The binder covers a surface of a Panacea domain-containing protein from Pseudomonadota where several helices, short strands and loops meet, mixing aromatic and aliphatic side chains with charged ones.

Target sequence: MLPSEVVANYYIQKSFDTGRPLSIMKLLKLVYIAHGWHRGYFSENLINDSVEAWKYGPVIPDLYRKLKHFGRRTIDSPLEGYPPIQSCQLPNKFTMALLDRVWDQYSEKDGIQLSALTHQRGTPWEQVWNDRGGSEYMGAIVPNDLIDQHYKQKIEAAR

Starting binder: MKKSKEELIIEFKRILKEIAEKFSNAEEAKKAARELLTDVINEAEQRLLELWEKNRGSREYNDDEFRELLAFDKRLRKAYDDFIEEVEKRLGKQ

Predicted structure:
Amino acid sequence: MLPSEVVANYYIQKSFDTGRPLSIMKLLKLVYIAHGWHRGYFSENLINDSVEAWKYGPVIPDLYRKLKHFGRRTIDSPLEGYPPIQSCQLPNKFTMALLDRVWDQYSEKDGIQLSALTHQRGTPWEQVWNDRGGSEYMGAIVPNDLIDQHYKQKIEAAR
Amino acid sequence: MKKSKEELIIEFKRILKEIAEKFSNAEEAKKAARELLTDVINEAEQRLLELWEKNRGSREYNDDEFRELLAFDKRLRKAYDDFIEEVEKRLGKQ
């Protein structure tokens, strides 16, 4: 599994290469969605960070804290101190292809649209928020078992 | 009094019209419109992030703010798409 910042930098480079802009929220959601599909396809963690349930959707708080300085701006530089992904560091031999597929599938949506997708009824976030008391305290964890259930269902429905 | 989302949509459309009048080149007009859309969306996203932080432990169930923001996003993108289509029709052959 990788630091979420390494995955974020992979997508920041994709943004530079394609000219498709990233905001803080868009990037946060892309990394979460990539982790979700990685759990669904491989039953292995993409990121080593915790995911929390906040009122308006899932958040990777450590990544958000490192991205906050961009504010309202389009992200224009990588996070320093996080080198490019090397093939020996991949949690799965298909991880890079998965990251690319997630970019292709989701990167045309803005952060508000991506937030809506991860905030819907039946999502891992919604189950923590409504069913496990996540609305009652700060920082409730979105566990991998709920992420797995959701994304494995999405894979099965697509077959 | 703060501007409503309806007033912001009207203002967005007005600025798009000014862009169409200012630029005679379709690619320049489209670029300016994309930058405006990006700025407005980034502001809306930052507003959502601020609400997120202020409300991360909130006990109050309320989807209305998020649904209103999603509807606002859809309306902005519709206005933008309509503008792009108009610009291509009017200026795209120059």

Every structure and binding effect described here is predicted by computer, not measured. Each design makes replacements in the incumbent, the best binder so far, and is compared with it.

## Design 1

Glutamine goes in place of the binder's Glu53, in helix 2, and phenylalanine in place of loop residue Tyr61. Glu53 hydrogen-bonds to target Tyr64 and forms a salt bridge with target Lys68; Tyr61 has no settled contact. Is it true that this design and the incumbent are predicted to bind about equally?

No, it is predicted to bind worse and is dropped. Phe61 meets target Trp129, but Gln53 only grazes Tyr64. Losing the charge pair may be the cost, though neither replacement is tested alone.

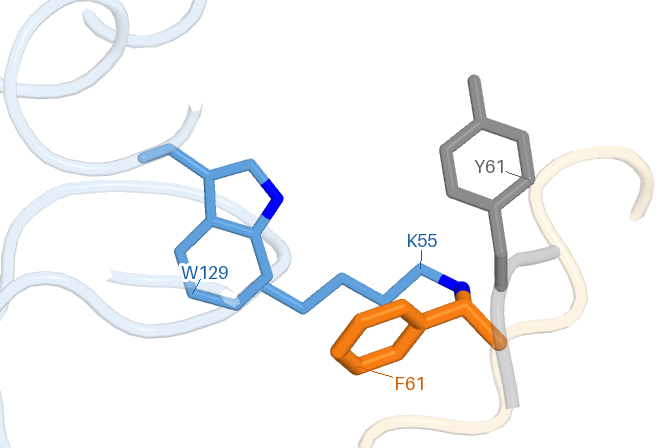
Phenylalanine in place of Tyr61 near target Lys55 and Trp129, with the old binder overlaid on the new pose, the old side chain gray, the new orange and the target blue. The close-ups each come from a single predicted structure, whose polar contacts are dashed; the text counts only contacts that most of the models share.

## Design 2

Lysine goes in place of Leu69, a helix 3 residue that brushes target Ile112. Does this improve predicted recognition?

No, predicted recognition is about the same, and the incumbent stays. Lys69 also just brushes Ile112, suggesting that the position contributes little.

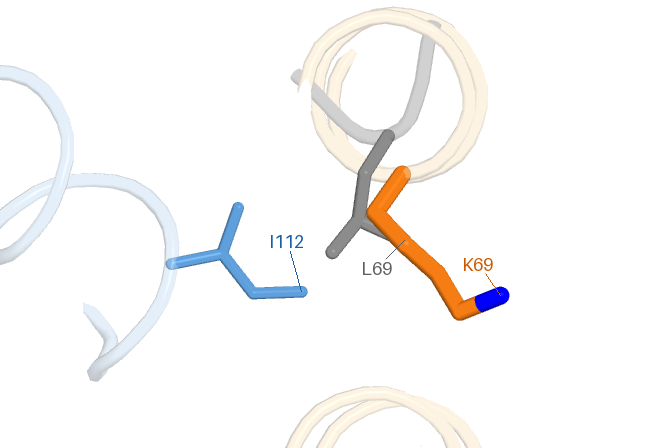
Lysine in place of Leu69, with target Ile112.

## Design 3

Glutamate goes in place of both Gln46 (helix 2), which rests on target Gly71 and Arg72, and Arg77 (helix 3), which pairs with target Asp110 and touches Gln113. Does this damage modelled binding?

It doesn't; modelled binding is stable, and the incumbent stays. Glu46 keeps the Arg72 contact, Glu77 hydrogen-bonds to Gln113, and the binder's Arg56 gains a salt bridge with target Glu52. These gains may offset the lost Asp110 pairing.

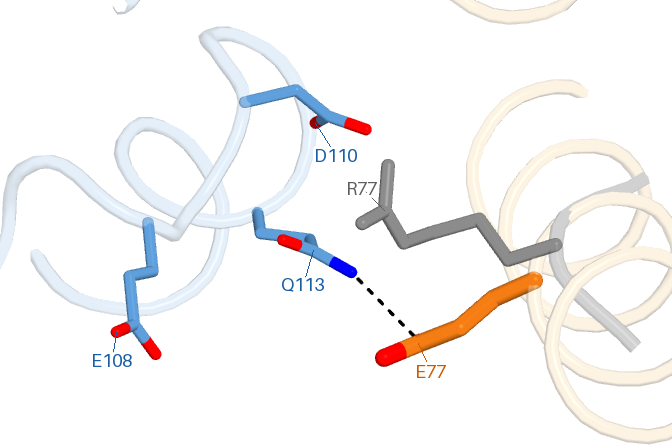
Glutamate in place of Arg77, with target Glu108, Asp110 and Gln113.

## Design 4

Phenylalanine goes in place of Gln46, against the target's Gly71–Arg72 loop. Is predicted affinity enhanced?

Yes, predicted affinity rises, and this becomes the incumbent. Phe46 touches the same residues. A flat ring probably covers the exposed glycine backbone and the arginine side chain better than an amide does.

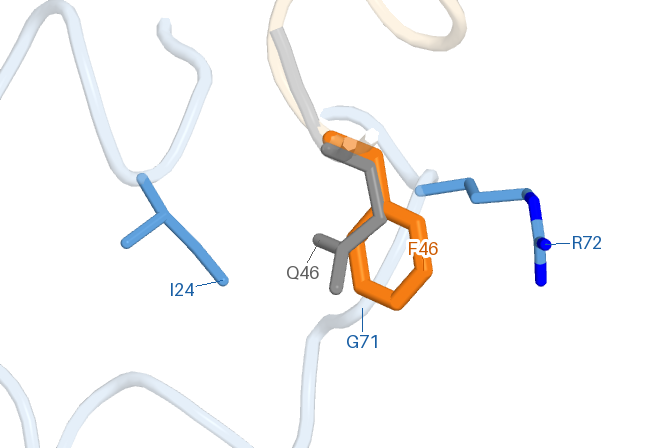
Phenylalanine in place of Gln46, with target Ile24, Gly71 and Arg72.

## Design 5

Leucine goes in place of Tyr61, and tyrosine in place of Glu65 in helix 3. In this incumbent, Tyr61 lies against target Lys55, His119, Trp125 and Trp129 and hydrogen-bonds to His119; Glu65 hydrogen-bonds to target Tyr56. Should the pair go into affinity maturation?

It is optional: predicted binding seems unaffected, and neither is kept. Leu61 settles on Lys55 and Tyr56, while Tyr65 skims Tyr56. The lost hydrogen bonds appear dispensable here.

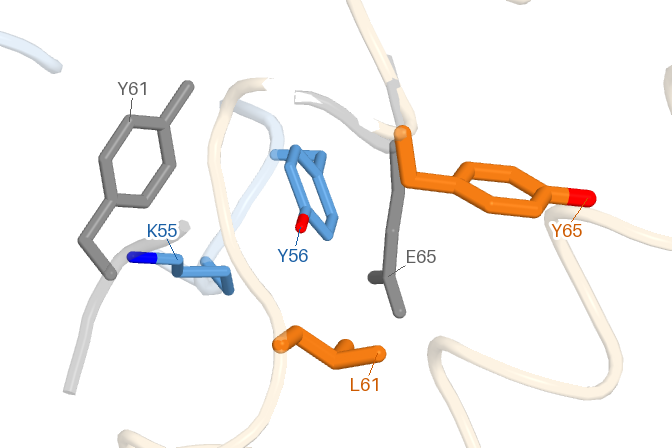
Leucine in place of Tyr61 and tyrosine in place of Glu65, with target Lys55 and Tyr56 and the old binder overlaid on the new pose.

## Design 6

Now leucine alone goes in place of Tyr61, the loop residue bonded to target His119. Is that bad news for predicted binding?

No, the prediction is neutral, and the incumbent stays. Leu61 makes only glancing contact with target Lys55 and Trp129, so the contacts do not explain why so little changes.

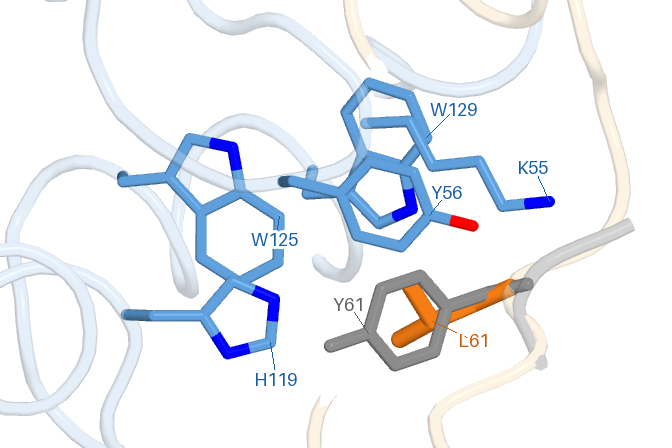
Leucine in place of Tyr61, with target Lys55, Tyr56, His119, Trp125 and Trp129.

## Design 7

Methionine goes in place of Asp73, in helix 3, which touches target Ile112 and sits near the like charge of target Asp110. True or false: the two binders are expected to bind about equally?

False; this one is expected to bind worse and is dropped. Met73 still touches Ile112, while the binder's Arg77 leaves target Gln113. Removing an apparent repulsion ought to help, and the contacts offer no clear reason for the decline.

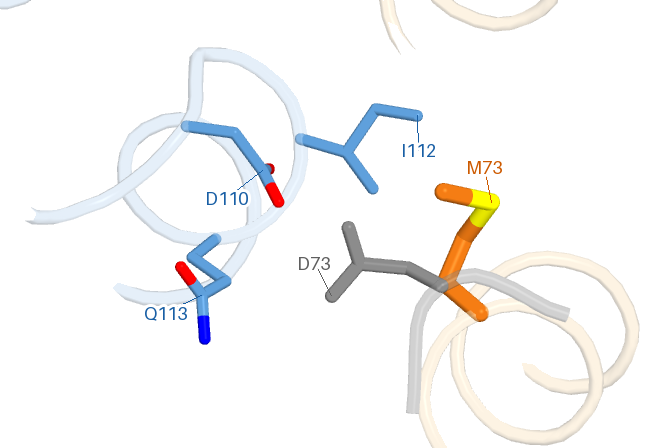
Methionine in place of Asp73, with target Asp110, Ile112 and Gln113.

## Design 8

Lysine goes in place of Leu49, in helix 2, which nestles against target Ile24, Met25 and Tyr64. Does predicted recognition improve?

No, predicted recognition worsens, and Leu49 stays. Lys49 retains only Tyr64. This hydrophobic patch probably suits a branched, nonpolar side chain better than a charge that prefers water.

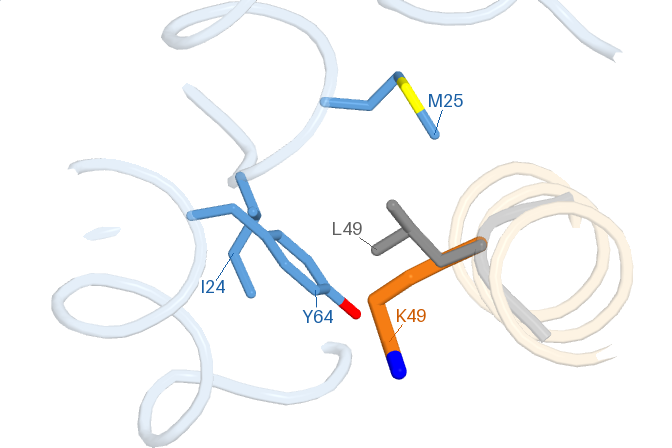
Lysine in place of Leu49, with target Ile24, Met25 and Tyr64.

## Design 9

Glutamine returns in place of Phe46, which covers target Gly71 and Arg72, and histidine goes in place of loop residue Asn55, which grazes target Lys55. Is modelled binding damaged?

It is; modelled binding suffers, and the design is dropped. His55 leans on Lys55, but Gln46 touches only Arg72. Given design 4, losing the ring is the likelier cause, though histidine's share is unknown.

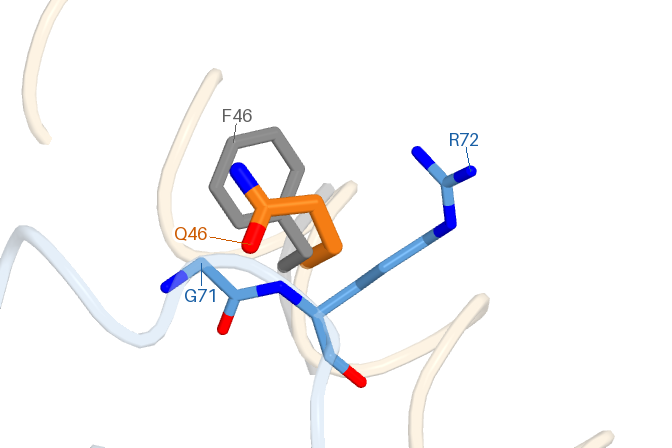
Glutamine in place of Phe46, with target Gly71 and Arg72.

## Design 10

Glycine goes in place of loop residue Arg59, which skims target Ser135 and Glu136, and tyrosine in place of Glu65, which hydrogen-bonds to target Tyr56. Does computed affinity exceed the incumbent's?

Yes, computed affinity is enhanced, and both replacements carry forward. Gly59 lightly touches target Lys55, Trp129 and Ser135, and Tyr65 grazes Tyr56. The binder's Trp52 gains contact with target Leu28 and a hydrogen bond to the Gly57 backbone. Glycine may let the loop settle differently, but the credit cannot be divided.

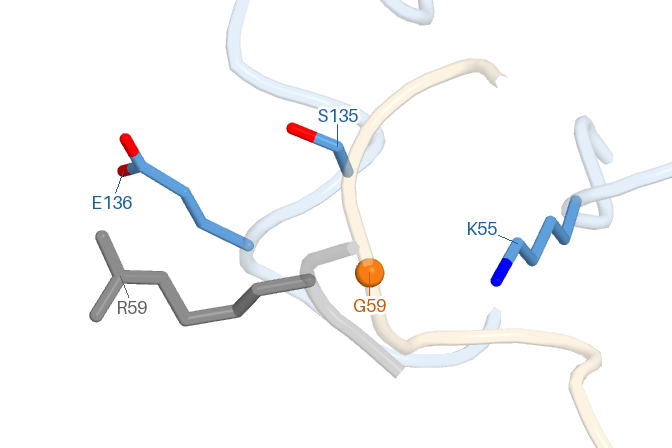
Glycine in place of Arg59, with target Lys55, Ser135 and Glu136.

## Design 11

Serine goes in place of Asp73, beside target Asp110 and Ile112. Does it belong in affinity maturation?

No, it seems to undermine predicted binding, and Asp73 stays. Ser73 hydrogen-bonds to Asp110, but the binder's Arg77 loses its salt bridge there. Methionine also disturbed Arg77, so aspartate may help position it. That is tentative, since design 3 tolerates losing the arginine.

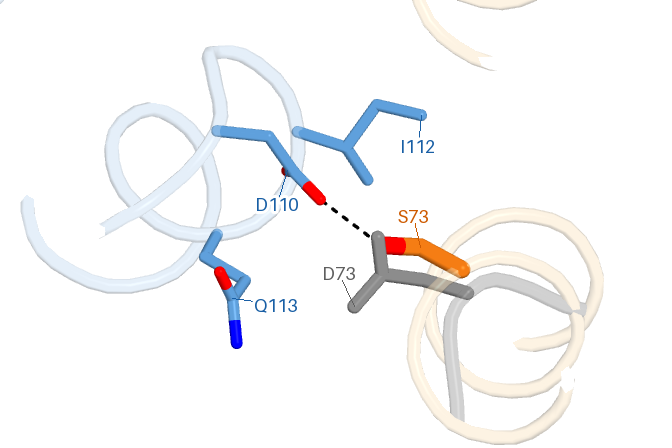
Serine in place of Asp73, with target Asp110, Ile112 and Gln113.

## Design 12

Leucine again goes in place of Tyr61, which now hydrogen-bonds to target His119 and rests on it and Trp125. Is this bad news for predicted binding?

Yes, predicted binding falls, and Tyr61 stays. Leu61 lies on target Lys55 and Trp129, and the binder's Asn42 and Trp52 lose hydrogen bonds to the target backbone. The same replacement was neutral earlier, so tyrosine seems to matter more alongside Gly59 and Tyr65.

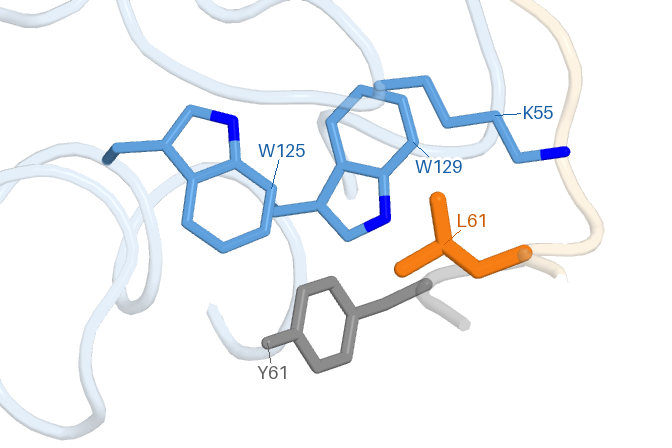
Leucine in place of Tyr61, with target Lys55, Trp125 and Trp129 and the old binder overlaid on the new pose.

## Design 13

Arginine goes in place of Glu60, a loop residue that brushes target Lys55. Is it true that predicted binding stays about equal?

True, the predictions are about equal, and the incumbent stays. Arg60 brushes Lys55 too, probably too lightly for the reversed charge to matter.

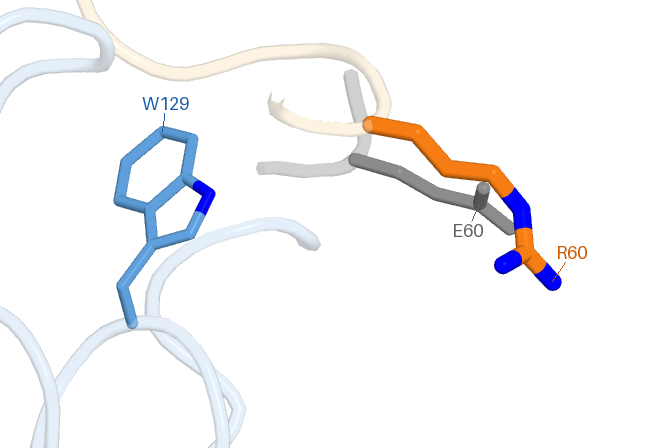
Arginine in place of Glu60, with target Trp129.

## Design 14

Methionine goes in place of Trp52, in helix 2. The tryptophan contacts target Met25, Leu28, Lys29, Trp54 and Tyr56 through Val59, and hydrogen-bonds to the Gly57 backbone. Does predicted recognition improve?

Yes, predicted recognition improves, making this the incumbent. Met52 keeps only Met25, Trp54, Tyr56 and Gly57, but the binder's Gly59 and Asn62 gain backbone hydrogen bonds with target Ser135 and Tyr56, respectively. A slimmer, flexible side chain may fill the pocket while letting the neighbouring loop seat better.

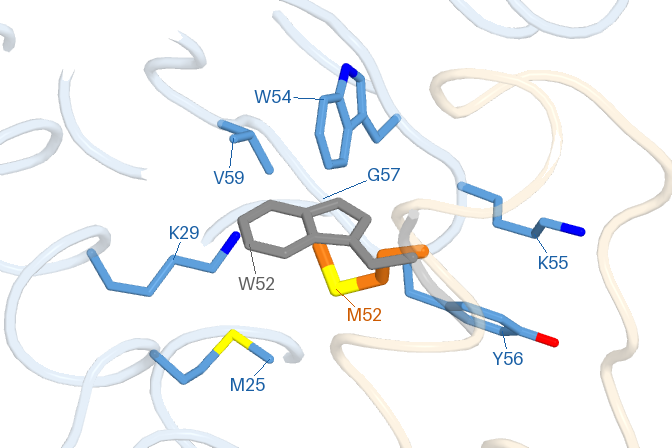
Methionine in place of Trp52, with target Met25, Lys29, Trp54, Lys55, Tyr56, Gly57 and Val59.

## Design 15

Glycine goes in place of Thr38, which sits in helix 2 against target Pro21. Does modelled binding suffer?

It doesn't; modelled binding holds steady, and Thr38 stays. Gly38 makes no lasting contact, suggesting that the Pro21 contact adds little.

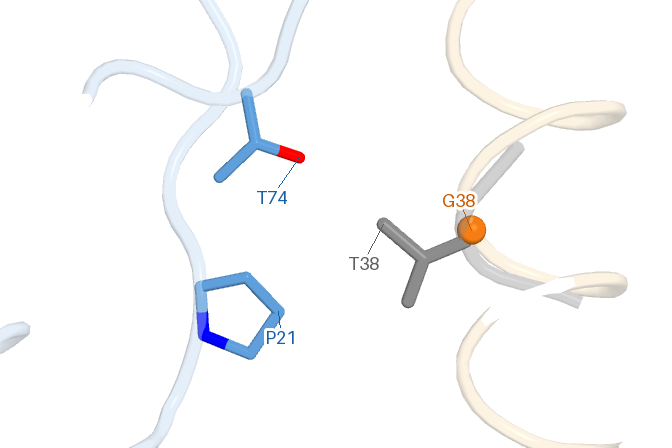
Glycine in place of Thr38, with target Pro21 and Thr74.

## What the predictions favor

Design 14 is the best overall, carrying Phe46, Met52, Gly59 and Tyr65. It is predicted to bind far better than the starting binder, with a confidently modelled interface.

Final binder: MKKSKEELIIEFKRILKEIAEKFSNAEEAKKAARELLTDVINEAEFRLLELMEKNRGSGEYNDDYFRELLAFDKRLRKAYDDFIEEVEKRLGKQ

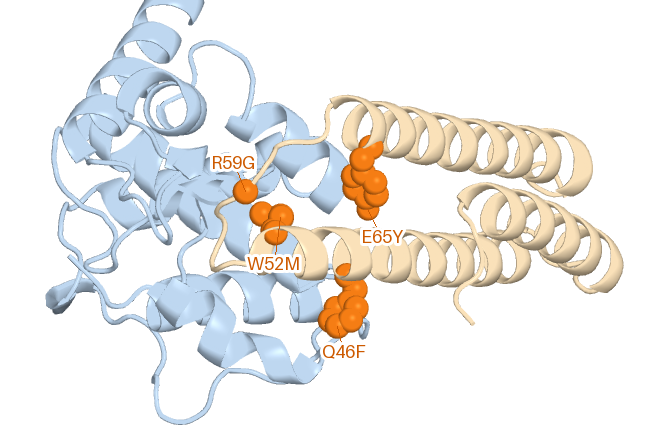
The final complex, with the target pale blue, the binder pale orange and side chains that differ from the start as orange spheres.

Along binder helix 2, the predictions favor an aromatic ring at 46 over target Gly71 and Arg72, leucine at 49 against target Ile24, Met25 and Tyr64, and flexible methionine over bulky tryptophan at 52. Glutamate at 53, paired with target Lys68, is probably worth keeping.

In the binder's loop and helix 3, they favor Gly59 and Tyr65 together, Tyr61 reaching target His119, and Asp73 despite its like-charged neighbour. Binder Glu45, Leu48 and Phe66 also make extensive contact but are untested, while positions 38, 60 and 69 tolerate the replacements tried.

The predictions argue against lysine at 49, methionine or serine at 73, and leucine at 61 once Gly59 and Tyr65 are present.